# Exploring a nanobody interface with ribonuclease P subunit p20

The target is ribonuclease P protein subunit p20 from ticks (Ixodoidea).

Target sequence: MEGAEAASERPATTWRPRFDPDEYQMRKRKTSKSQLPRRENDVYVNMSTNFKGQLERCRKLIDSGKTEVFVHAMGAAVGRAINLALQVESNYQGLLEIDVRTSTVGVVDDLEPLADDLEPTTQSRQTSAVHIRLFMPNAQKQE

Starting nanobody, numbered sequentially along its chain: EVQLVESGGGLVQAGGSLRLSCVASGITSPPKMMAWYRQPPGNERDWVATIVGTRTIYADSVKGRFTVSRDNAKNTLYLQMNSLEPEDTATYYCWDYDNKIWGQGTLVTVSS

Predicted complex (target, then binder):
């Protein structure tokens, strides 16, 4: 069978390395949510986030007067972020609009050897990222 | 039991069009929120588009080329794909948010 050699650092959409799961264990490098500027109205979603809690957080931000909320996610969490944003938007039907921006980002996985005679290596892949803006299109001034 | 079956995939030349269908069976009422995802060869499943009620939203990579629609009388979700590019090659899945169920997928191959 093909060896568990990870592909070299190549652009994502034209390649996919393979590894032998008997020889390597893939570890995703931790996404660095903490490297982004953190604002009160930034909501970061991953697969371990409490969905109802994040929904309530978005509601509290909007009810407290924020005219926009941003929801961010990568990889498997993109679907959760979209679902969250749509539910928030529906709770304020007619008051909020939604702007969804997506991109493809390169990530590097570590391949940790399961045998003493193998060396650590990496593989590169592409994953999705989403940034969703929930906003009031006419932020009203106080009368 | 709720099941989703995608169809309409196939081989198409770049610039071409294809319409995918996702038929739901075993439901008593149309799901409120449904989506299309795709999994390119060797990659993670990516979000493509979501429909809730009459509201639709799309990933940037497909905006203006893909259109999601639904026919609640037929319990069918559609994805119209125009101006196809080789990067659209993937297995396409429908997702029912309400019942938390995936279809089995339909393969779309776009040749250059």
């Amino acid at each position: 069978m093909e060896g568990a050699e990870a592909a070299s650092e190549r652009p994502a959409t034209t390649w996919r390395p393979r590894f032998d799961p008997d020889e390597y264990q893939m570890r995703k490098r931790k996404t660095s949510k903490s490297q982004l500027p953190r604002r009160e109205n930034d909501v970061y979603v991953n697969m371990s986030t409490n969905f109802k809690g994040q929904l309530e957080r978005c509601r509290k931000l909007i009810d407290s007067g924020k005219t926009e909320v941003f929801v961010h996610a990568m990889g498997a969490a993109v679907g959760r972020a979209i679902n969250l944003a749509l539910q928030v938007e529906s709770n304020y039907q007619g008051l909020l609009e939604i702007d969804v921006r997506t991109s493809t980002v390169g990530v590097v996985d570590d391949l940790e050897p399961l045998a003493d005679d193998l060396e650590p290596t990496t593989q590169s892949r592409q994953t999705s990222a989403v940034h969703i803006r929930l906003f009031m299109p006419n932020a009203q001034k106080q009368e | 039991e709720v099941q989703l079956v995608e169809s309409g995939g196939g081989l198409v030349q770049a610039g071409g069009s294809l319409r995918l269908s996702c038929v739901a069976s075993g439901i008593t009422s149309p799901p409120k929120m449904m989506a299309w995802y795709r999994q390119p060869p060797g990659n993670e499943r990516d979000w493509v588009a979501t429909i809730v009620g009459t509201r639709t939203i799309y990933a940037d990579s497909v905006k203006g080329r893909f259109t999601v629609s639904r026919d609640n009388a037929k319990n069918t979700l559609y994805l119209q794909m125009n101006s196809l590019e080789p990067e659209d090659t993937a297995t396409y899945y429908c997702w029912d948010y309400d019942n938390k169920i995936w279809g089995q997928g339909t393969l779309v191959t776009v040749s250059s």

The structures and binding outcomes here are all predictions, with no affinity measurements to back them.

## Round 1

Problem: The binder's Ala59 grazes target Thr102, and its Tyr97 rests against target Asn83. What follows from changing Ala59 to Pro and Tyr97 to Phe?

Solution: Predicted binding is far weaker, and the starting nanobody remains the working design. No reliable pose emerges. Proline may strain the backbone, but its effect cannot be separated from losing the tyrosine hydroxyl.

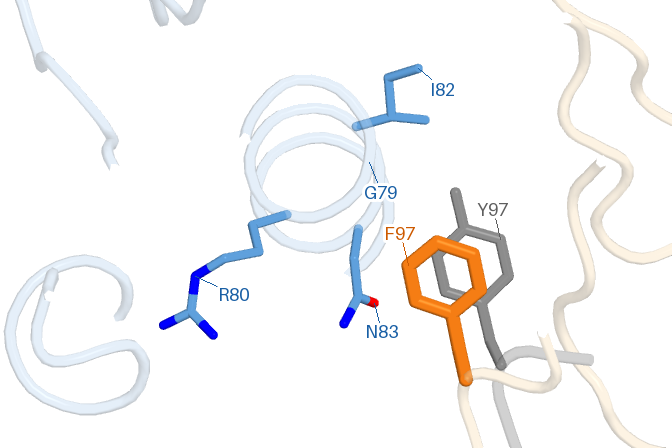
Tyr97 to Phe near target Gly79 and Asn83, with the old side chain gray, the new one orange and target residues blue. In every panel, a dashed line is a polar contact in that particular model; a bond that most other predictions lack is treated as absent in the text.

## Round 2

Problem: In the binder's CDR2, Thr50 and Ile57 both lean on target Leu86. How does the design respond to Thr50 to Leu with Ile57 to Phe?

Solution: It comes out ahead in the prediction and becomes the working design. In a different pose, Leu50 meets target Ile82, while Phe57 spans Ile82 and Leu86 on a target helix and Val100 on a strand. The larger nonpolar side chains probably cover this hydrophobic patch better, though neither can be credited alone.

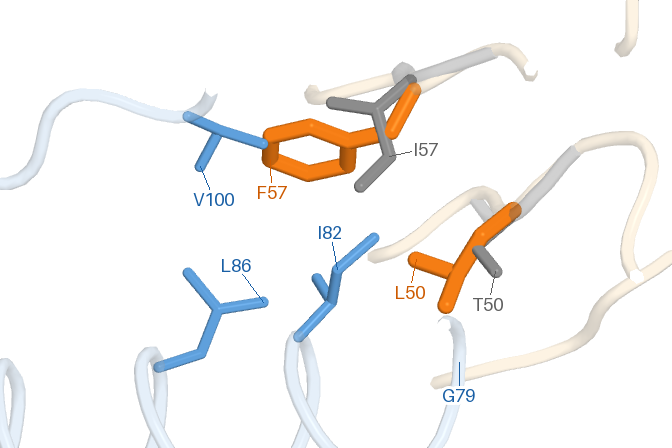
Ile57 to Phe and Thr50 to Leu beside target Ile82, Leu86 and Val100, with the old binder overlaid on the new pose.

## Round 3

Problem: Binder Leu50 and Phe57 cover that patch, while Arg55 touches target Leu86 and forms a salt bridge with Glu89. What about Leu50 to Ile, Arg55 to Tyr and Phe57 to Asp?

Solution: The variant falls far behind in the prediction, without a dependable pose. Burying aspartate among hydrophobic residues is likely costly, and tyrosine cannot supply the salt bridge.

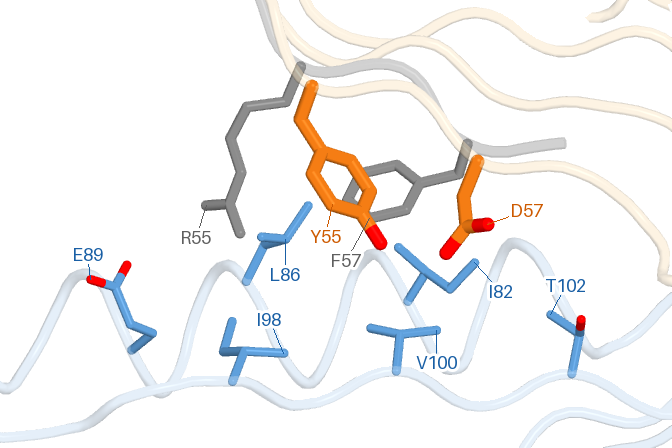
Phe57 to Asp and Arg55 to Tyr near target Ile82, Leu86, Glu89 and Val100.

## Round 4

Problem: Binder Val52 touches target Leu86, which Phe57 also covers along with Ile82 and Val100. What do Val52 to Phe and Phe57 to Ile do together?

Solution: Predicted binding is much weaker, and the nanobody cannot be placed with confidence. One reading is that a ring at 52 cannot stand in for the ring removed from 57.

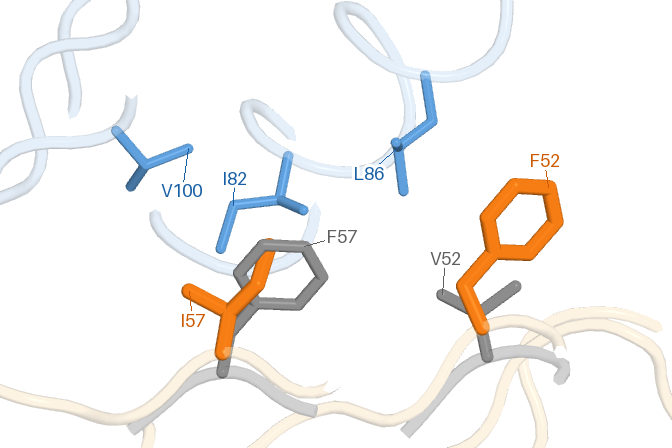
Phe57 to Ile and Val52 to Phe beside target Ile82, Leu86 and Val100.

## Round 5

Problem: Binder Leu50 contacts target Ile82, Val52 contacts Leu86, and Arg55 reaches Leu86 and Glu89. Where do Leu50 to Ile, Val52 to Ile and Arg55 to Met lead?

Solution: This design lands far behind in the prediction. It docks differently: Ile50 retains target Ile82, but Ile52 moves to Val100 and Thr102, and Met55 to Thr102. Losing the charge pair may help release the loop from the target helix.

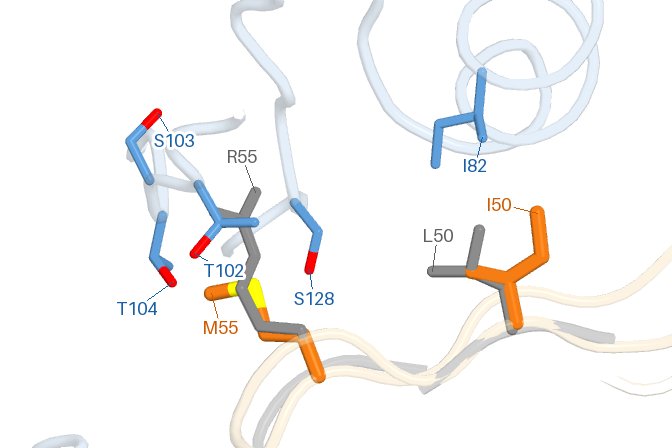
Arg55 to Met and Leu50 to Ile near target Ile82 and Thr102, with the old binder overlaid on the new pose.

## Round 6

Problem: Met33, in the binder's CDR1, lies against target Ile82 and Asn83. Binder Tyr58 and Ala59 skim target Thr102, and Ala59 also skims Ser128. What comes of Met33 to Val, Tyr58 to His and Ala59 to Gln?

Solution: Predicted binding is far weaker. Val33 hardly reaches Asn83, His58 has no lasting contact, and Gln59 stays marginal. Binder Glu44 gains a salt bridge to target Arg125, yet reduced coverage of the helix may outweigh it.

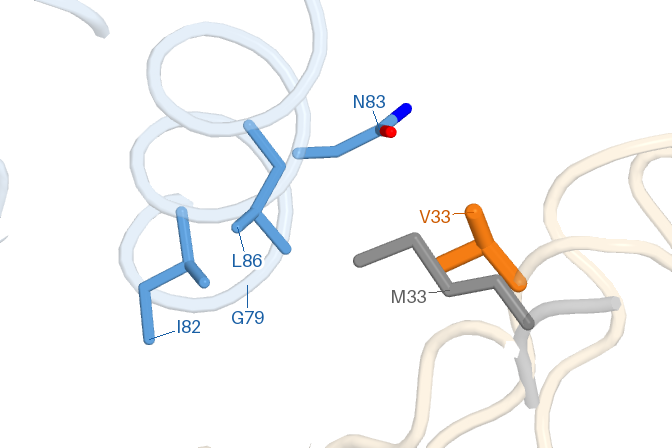
Met33 to Val opposite target Ile82 and Asn83.

## Round 7

Problem: Binder Leu50 and Phe57 occupy the hydrophobic patch, and Arg55 pairs with target Glu89. How do Leu50 to Thr, Arg55 to Ser and Phe57 to Val fare?

Solution: They come out far behind in the prediction. The pose shifts, with Thr50 still on target Ile82, Val57 keeping only Val100, and Ser55 disengaged. New hydrogen bonds, from binder Tyr37 to the target's Gly79 backbone and binder Asp60 to Thr102, apparently cannot repay the lost packing and salt bridge.

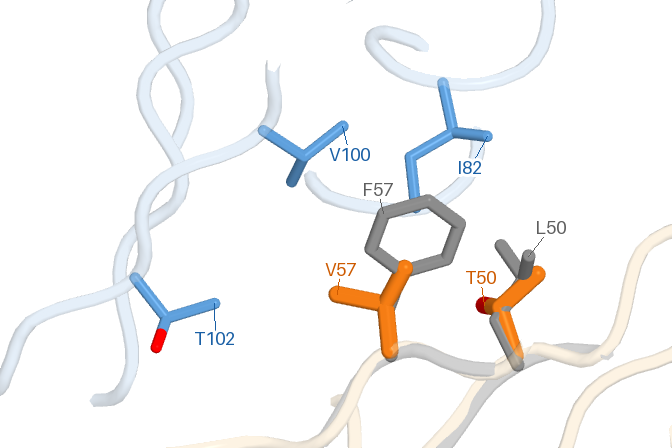
Phe57 to Val and Leu50 to Thr near target Ile82 and Val100, with the old binder overlaid on the new pose.

## Round 8

Problem: Binder Tyr58 brushes target Thr102, and Ala59 brushes Thr102 and Ser128. What happens with Tyr58 to Asn and Ala59 to Pro?

Solution: Predicted binding weakens sharply, and no trustworthy pose is found. Such light contacts do not explain the loss. Both designs carrying Pro59 behave this way, which suggests a backbone problem without isolating it.

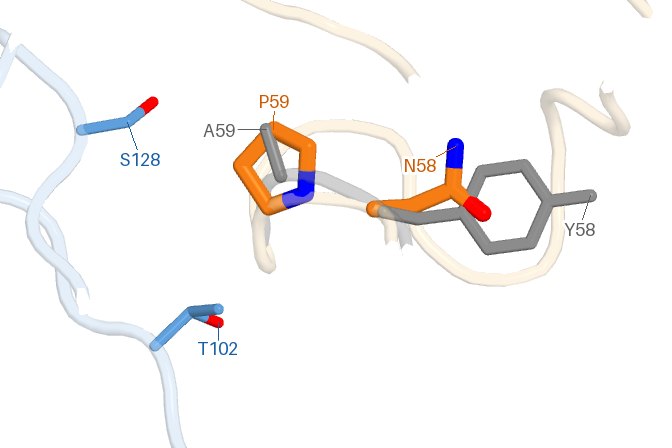
Ala59 to Pro and Tyr58 to Asn beside target Thr102 and Ser128.

## Round 9

Problem: Binder Leu50 sits on target Ile82, Phe57 spans the patch, and Tyr58 grazes target Thr102. What is the effect of Leu50 to Phe, Phe57 to Ser and Tyr58 to Arg?

Solution: The prediction puts this variant far behind, with no settled placement. Small, polar serine probably leaves the patch uncovered, and a ring at 50 seems unable to compensate.

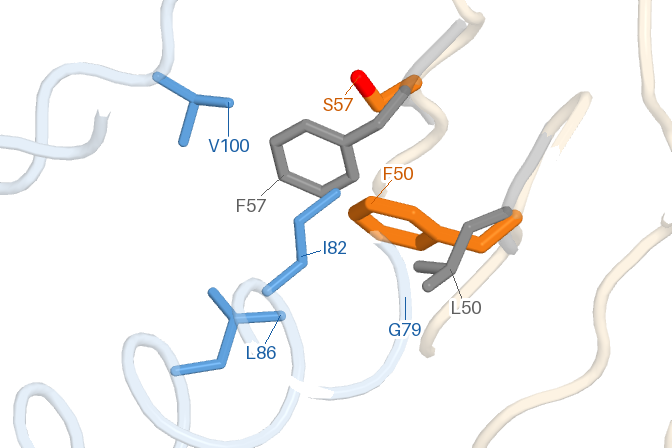
Phe57 to Ser and Leu50 to Phe near target Ile82, Leu86 and Val100, with the variant overlaid on the earlier pose.

## Round 10

Problem: Binder Arg55 engages target Leu86 and Glu89, Tyr58 skims Thr102, and Tyr97 in CDR3 now rests on Gly79. What about Arg55 to Tyr, Tyr58 to Thr and Tyr97 to Gln?

Solution: Much weaker binding is predicted, and the pose is uncertain. Loss of the Glu89 salt bridge is a plausible contributor, though the other substitutions may matter too.

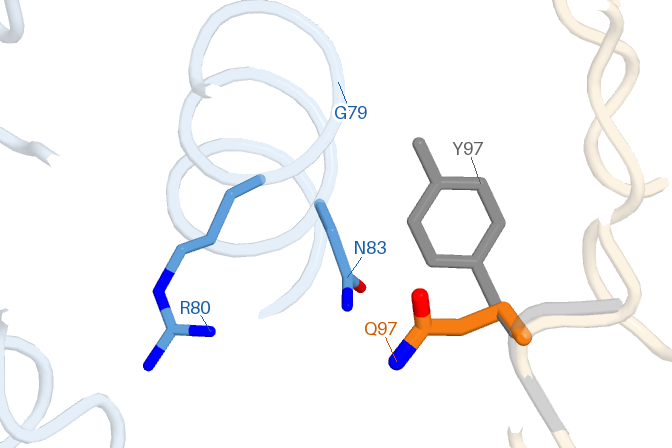
Tyr97 to Gln near target Gly79, Arg80 and Asn83, with the variant overlaid on the earlier pose.

## Round 11

Problem: Binder Ala59 lightly contacts target Thr102 and Ser128, while Tyr97 covers Gly79. Which way do Ala59 to Val and Tyr97 to Phe move the design?

Solution: Predicted binding is weaker. In a shifted pose, Val59 presses on target Ser128, and Phe97 on Gly79 and Asn83. Binder Asp46 gains target Gly75, while binder Glu44 loses target Met26. These contacts do not readily explain the decline.

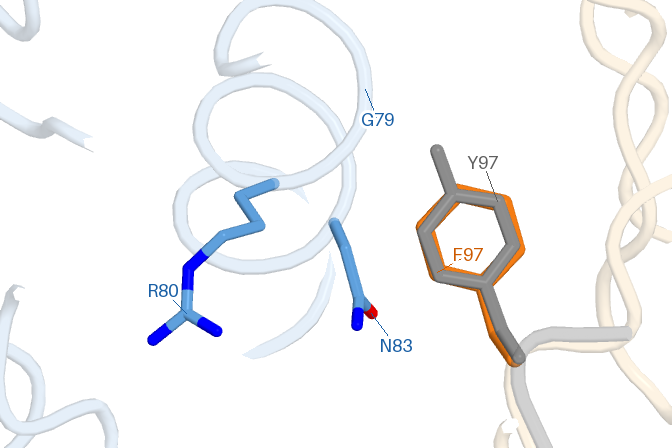
Tyr97 to Phe beside target Gly79, Arg80 and Asn83.

## Round 12

Problem: Binder Met33 touches target Ile82 and Asn83, Val52 touches Leu86, and Phe57 spans the patch. What results from Met33 to Glu, Val52 to Tyr and Phe57 to Ile?

Solution: The variant comes out behind in the prediction. As the pose shifts, Glu33 keeps only Asn83, Tyr52 holds Leu86, and Ile57 retains just Ile82 and Val100. Binder Tyr37 gains a hydrogen bond to the target's Gly79 backbone, and binder Glu44 leaves target Met26. Thinner hydrophobic coverage is a likely cause.

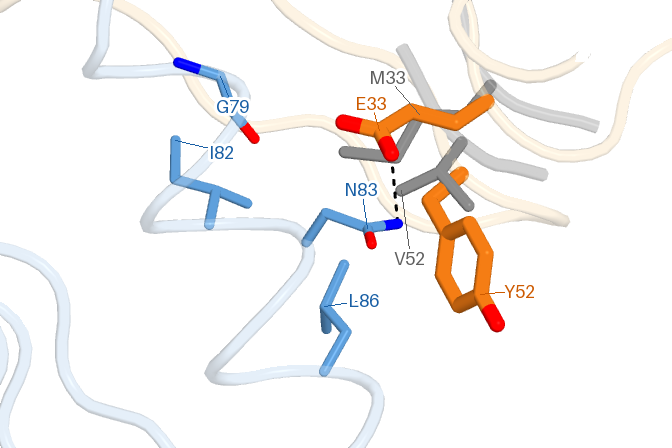
Met33 to Glu and Val52 to Tyr near target Ile82, Asn83 and Leu86.

## Round 13

Problem: Binder Leu50 meets target Ile82, Arg55 meets Leu86 and Glu89, and Tyr58 brushes Thr102. How do Leu50 to Asn, Arg55 to Gly and Tyr58 to Leu perform?

Solution: Predicted binding is far weaker. Asn50 hydrogen-bonds to the target's Gly79 backbone, Gly55 makes no steady contact, and Leu58 remains peripheral. Binder Glu44 adds a salt bridge to target Arg125, but these polar gains seem a poor exchange for the contacts with Ile82, Leu86 and Glu89.

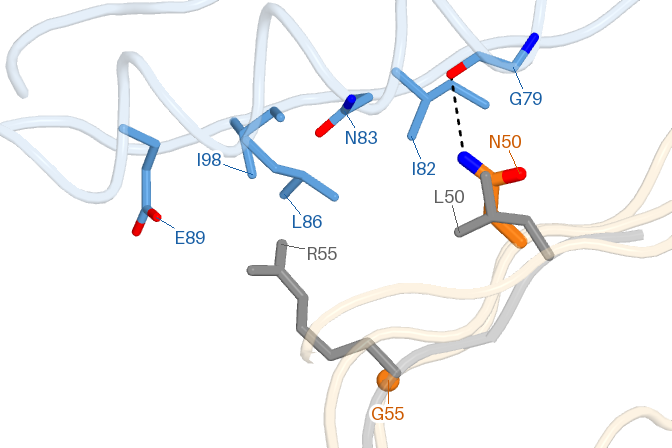
Leu50 to Asn and Arg55 to Gly near target Gly79, Ile82, Leu86 and Glu89.

## Round 14

Problem: With binder Tyr58 grazing target Thr102 and Tyr97 lying on Gly79, what do Tyr58 to Phe and Tyr97 to Asp bring?

Solution: The prediction is about level, so the working design stays. Phe58 still grazes Thr102, and Asp97 hydrogen-bonds to target Asn83. That bond, natural between a carboxylate and an amide, may roughly offset the lost ring packing.

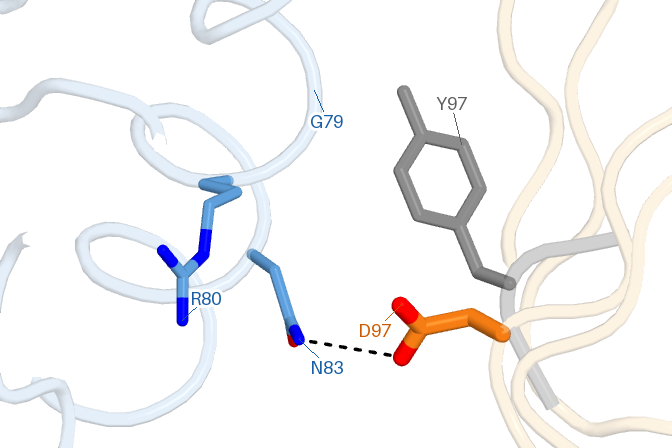
Tyr97 to Asp beside target Gly79, Arg80 and Asn83.

## Round 15

Problem: Binder Leu50 rests on target Ile82, while Tyr58 and Ala59 skim the target strands around Thr102 and Ser128. What follows Leu50 to Ser, Tyr58 to Pro and Ala59 to Gln?

Solution: Weaker binding is predicted. Ser50 only brushes target Gly79, Pro58 stays marginal, and Gln59 settles against Ser128. Giving up the nonpolar contact with Ile82 probably costs more than glutamine adds.

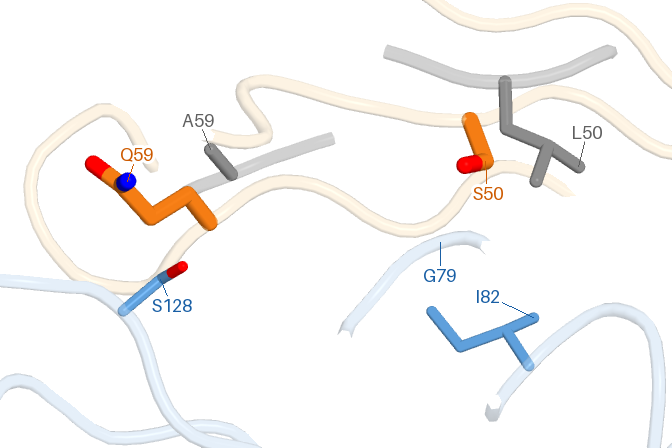
Ala59 to Gln and Leu50 to Ser near target Gly79, Ile82 and Ser128.

## Round 16

Problem: Binder Leu50 contacts target Ile82, and Tyr58 just reaches Thr102. What happens on changing Leu50 to Phe and Tyr58 to Trp?

Solution: The design drops far behind in the prediction and lacks a credible pose. Phe57 is intact, so crowding by a ring at 50 is plausible, although the bulky tryptophan could also be responsible.

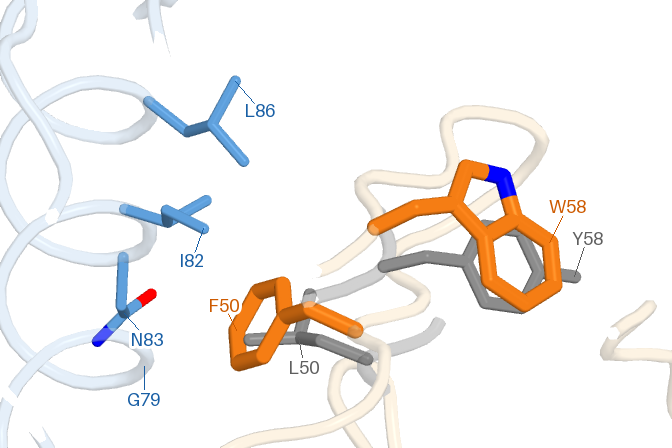
Leu50 to Phe and Tyr58 to Trp, shown with target Gly79, Ile82 and Leu86.

## Round 17

Problem: Binder Val52 touches target Leu86, Tyr58 grazes Thr102, and Tyr97 covers Gly79. Where do Val52 to Phe, Tyr58 to Met and Tyr97 to Asp lead?

Solution: Predicted binding is stronger, and all three substitutions enter the working design. Phe52 reaches target Gln87 as well as Leu86, Asp97 hydrogen-bonds to Asn83, and Met58 remains peripheral. In the binder framework, Asp46 gains target Gly75, Trp47 gains Gly79, and Asp60 hydrogen-bonds to Thr104, while Tyr37 loses its bond to the target's Ala76 backbone.

Since Asp97 appears in the level result of round 14, wider coverage of the helix by Phe52 is an attractive explanation, though it is not isolated. Unlike in round 4, this ring has Phe57 alongside it.

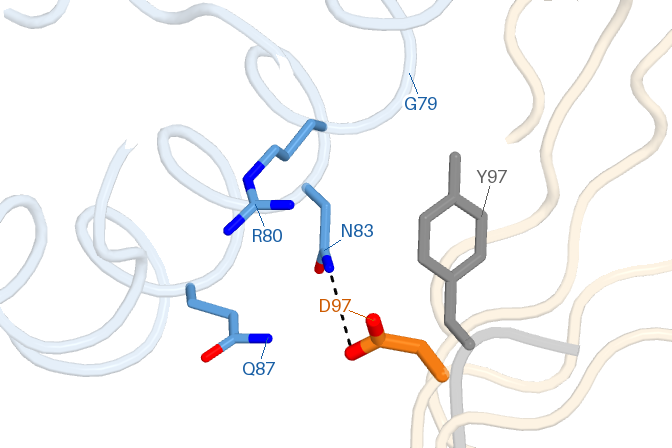
Tyr97 to Asp with target Gly79, Arg80, Asn83 and Gln87.

## Round 18

Problem: Binder Leu50 now lies against target Gly79 and Ile82, and Phe57 against Ile82, Leu86 and Val100. What do Leu50 to Met and Phe57 to Lys do?

Solution: Predicted binding is far weaker, with no reliable pose, and the working design stands. Lysine probably suits the hydrophobic patch as poorly as aspartate does, though flexible methionine may contribute.

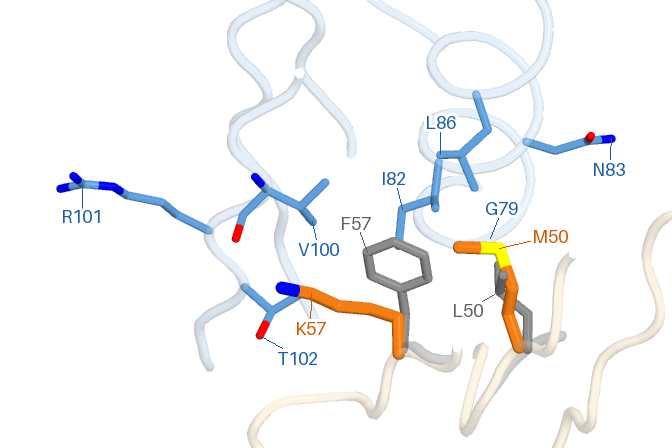
Phe57 to Lys and Leu50 to Met near target Ile82, Leu86 and Val100, with the variant overlaid on the earlier pose.

## What the target asks of a binder

The best design overall comes from round 17: EVQLVESGGGLVQAGGSLRLSCVASGITSPPKMMAWYRQPPGNERDWVALIFGTRTFMADSVKGRFTVSRDNAKNTLYLQMNSLEPEDTATYYCWDDDNKIWGQGTLVTVSS

It carries Leu50 and Phe57 from round 2, plus Phe52, Met58 and Asp97. It comes out far ahead of the start in the prediction, with a confidently modelled interface.

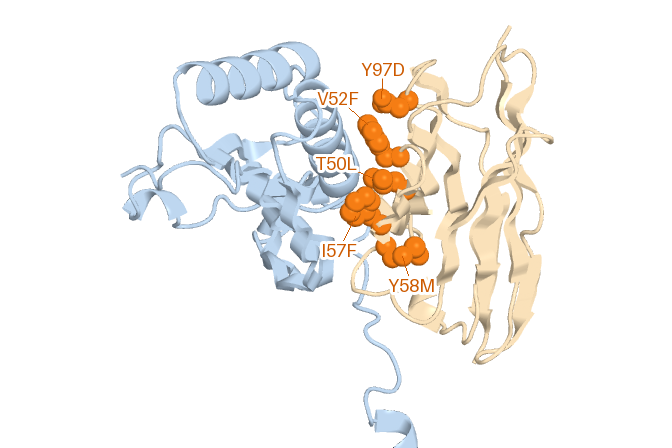
The final complex, with the target pale blue, the binder pale orange and side chains that differ from the start as orange spheres.

The predictions favor nonpolar coverage of target Ile82, Leu86 and Val100: leucine at binder position 50, phenylalanine at 57, and a second ring at 52 extending to target Gln87. Around this core they favor a positive Arg55 opposite target Glu89, with binder Met33 and a hydrogen-bonding Asp97 at target Asn83. Position 58 makes little direct contact.

The unchanged binder framework also carries the modelled interface. Aromatic Trp47 lies across target Val78, Gly79, Ile82 and Thr102, while binder Pro40, Pro86 and Thr89 meet target Trp15. Binder Glu44, Asp46, Asp60 and Lys63 make polar links to target Lys28, Ser128, Thr104 and Thr102, respectively.

Because the substitutions come in groups, each preference is an inference. Still, the predictions argue against small or charged residues at 57, polar or aromatic ones at 50, proline at 59, and removing the positive charge at 55. They favor adding polar contacts only while the hydrophobic patch stays covered.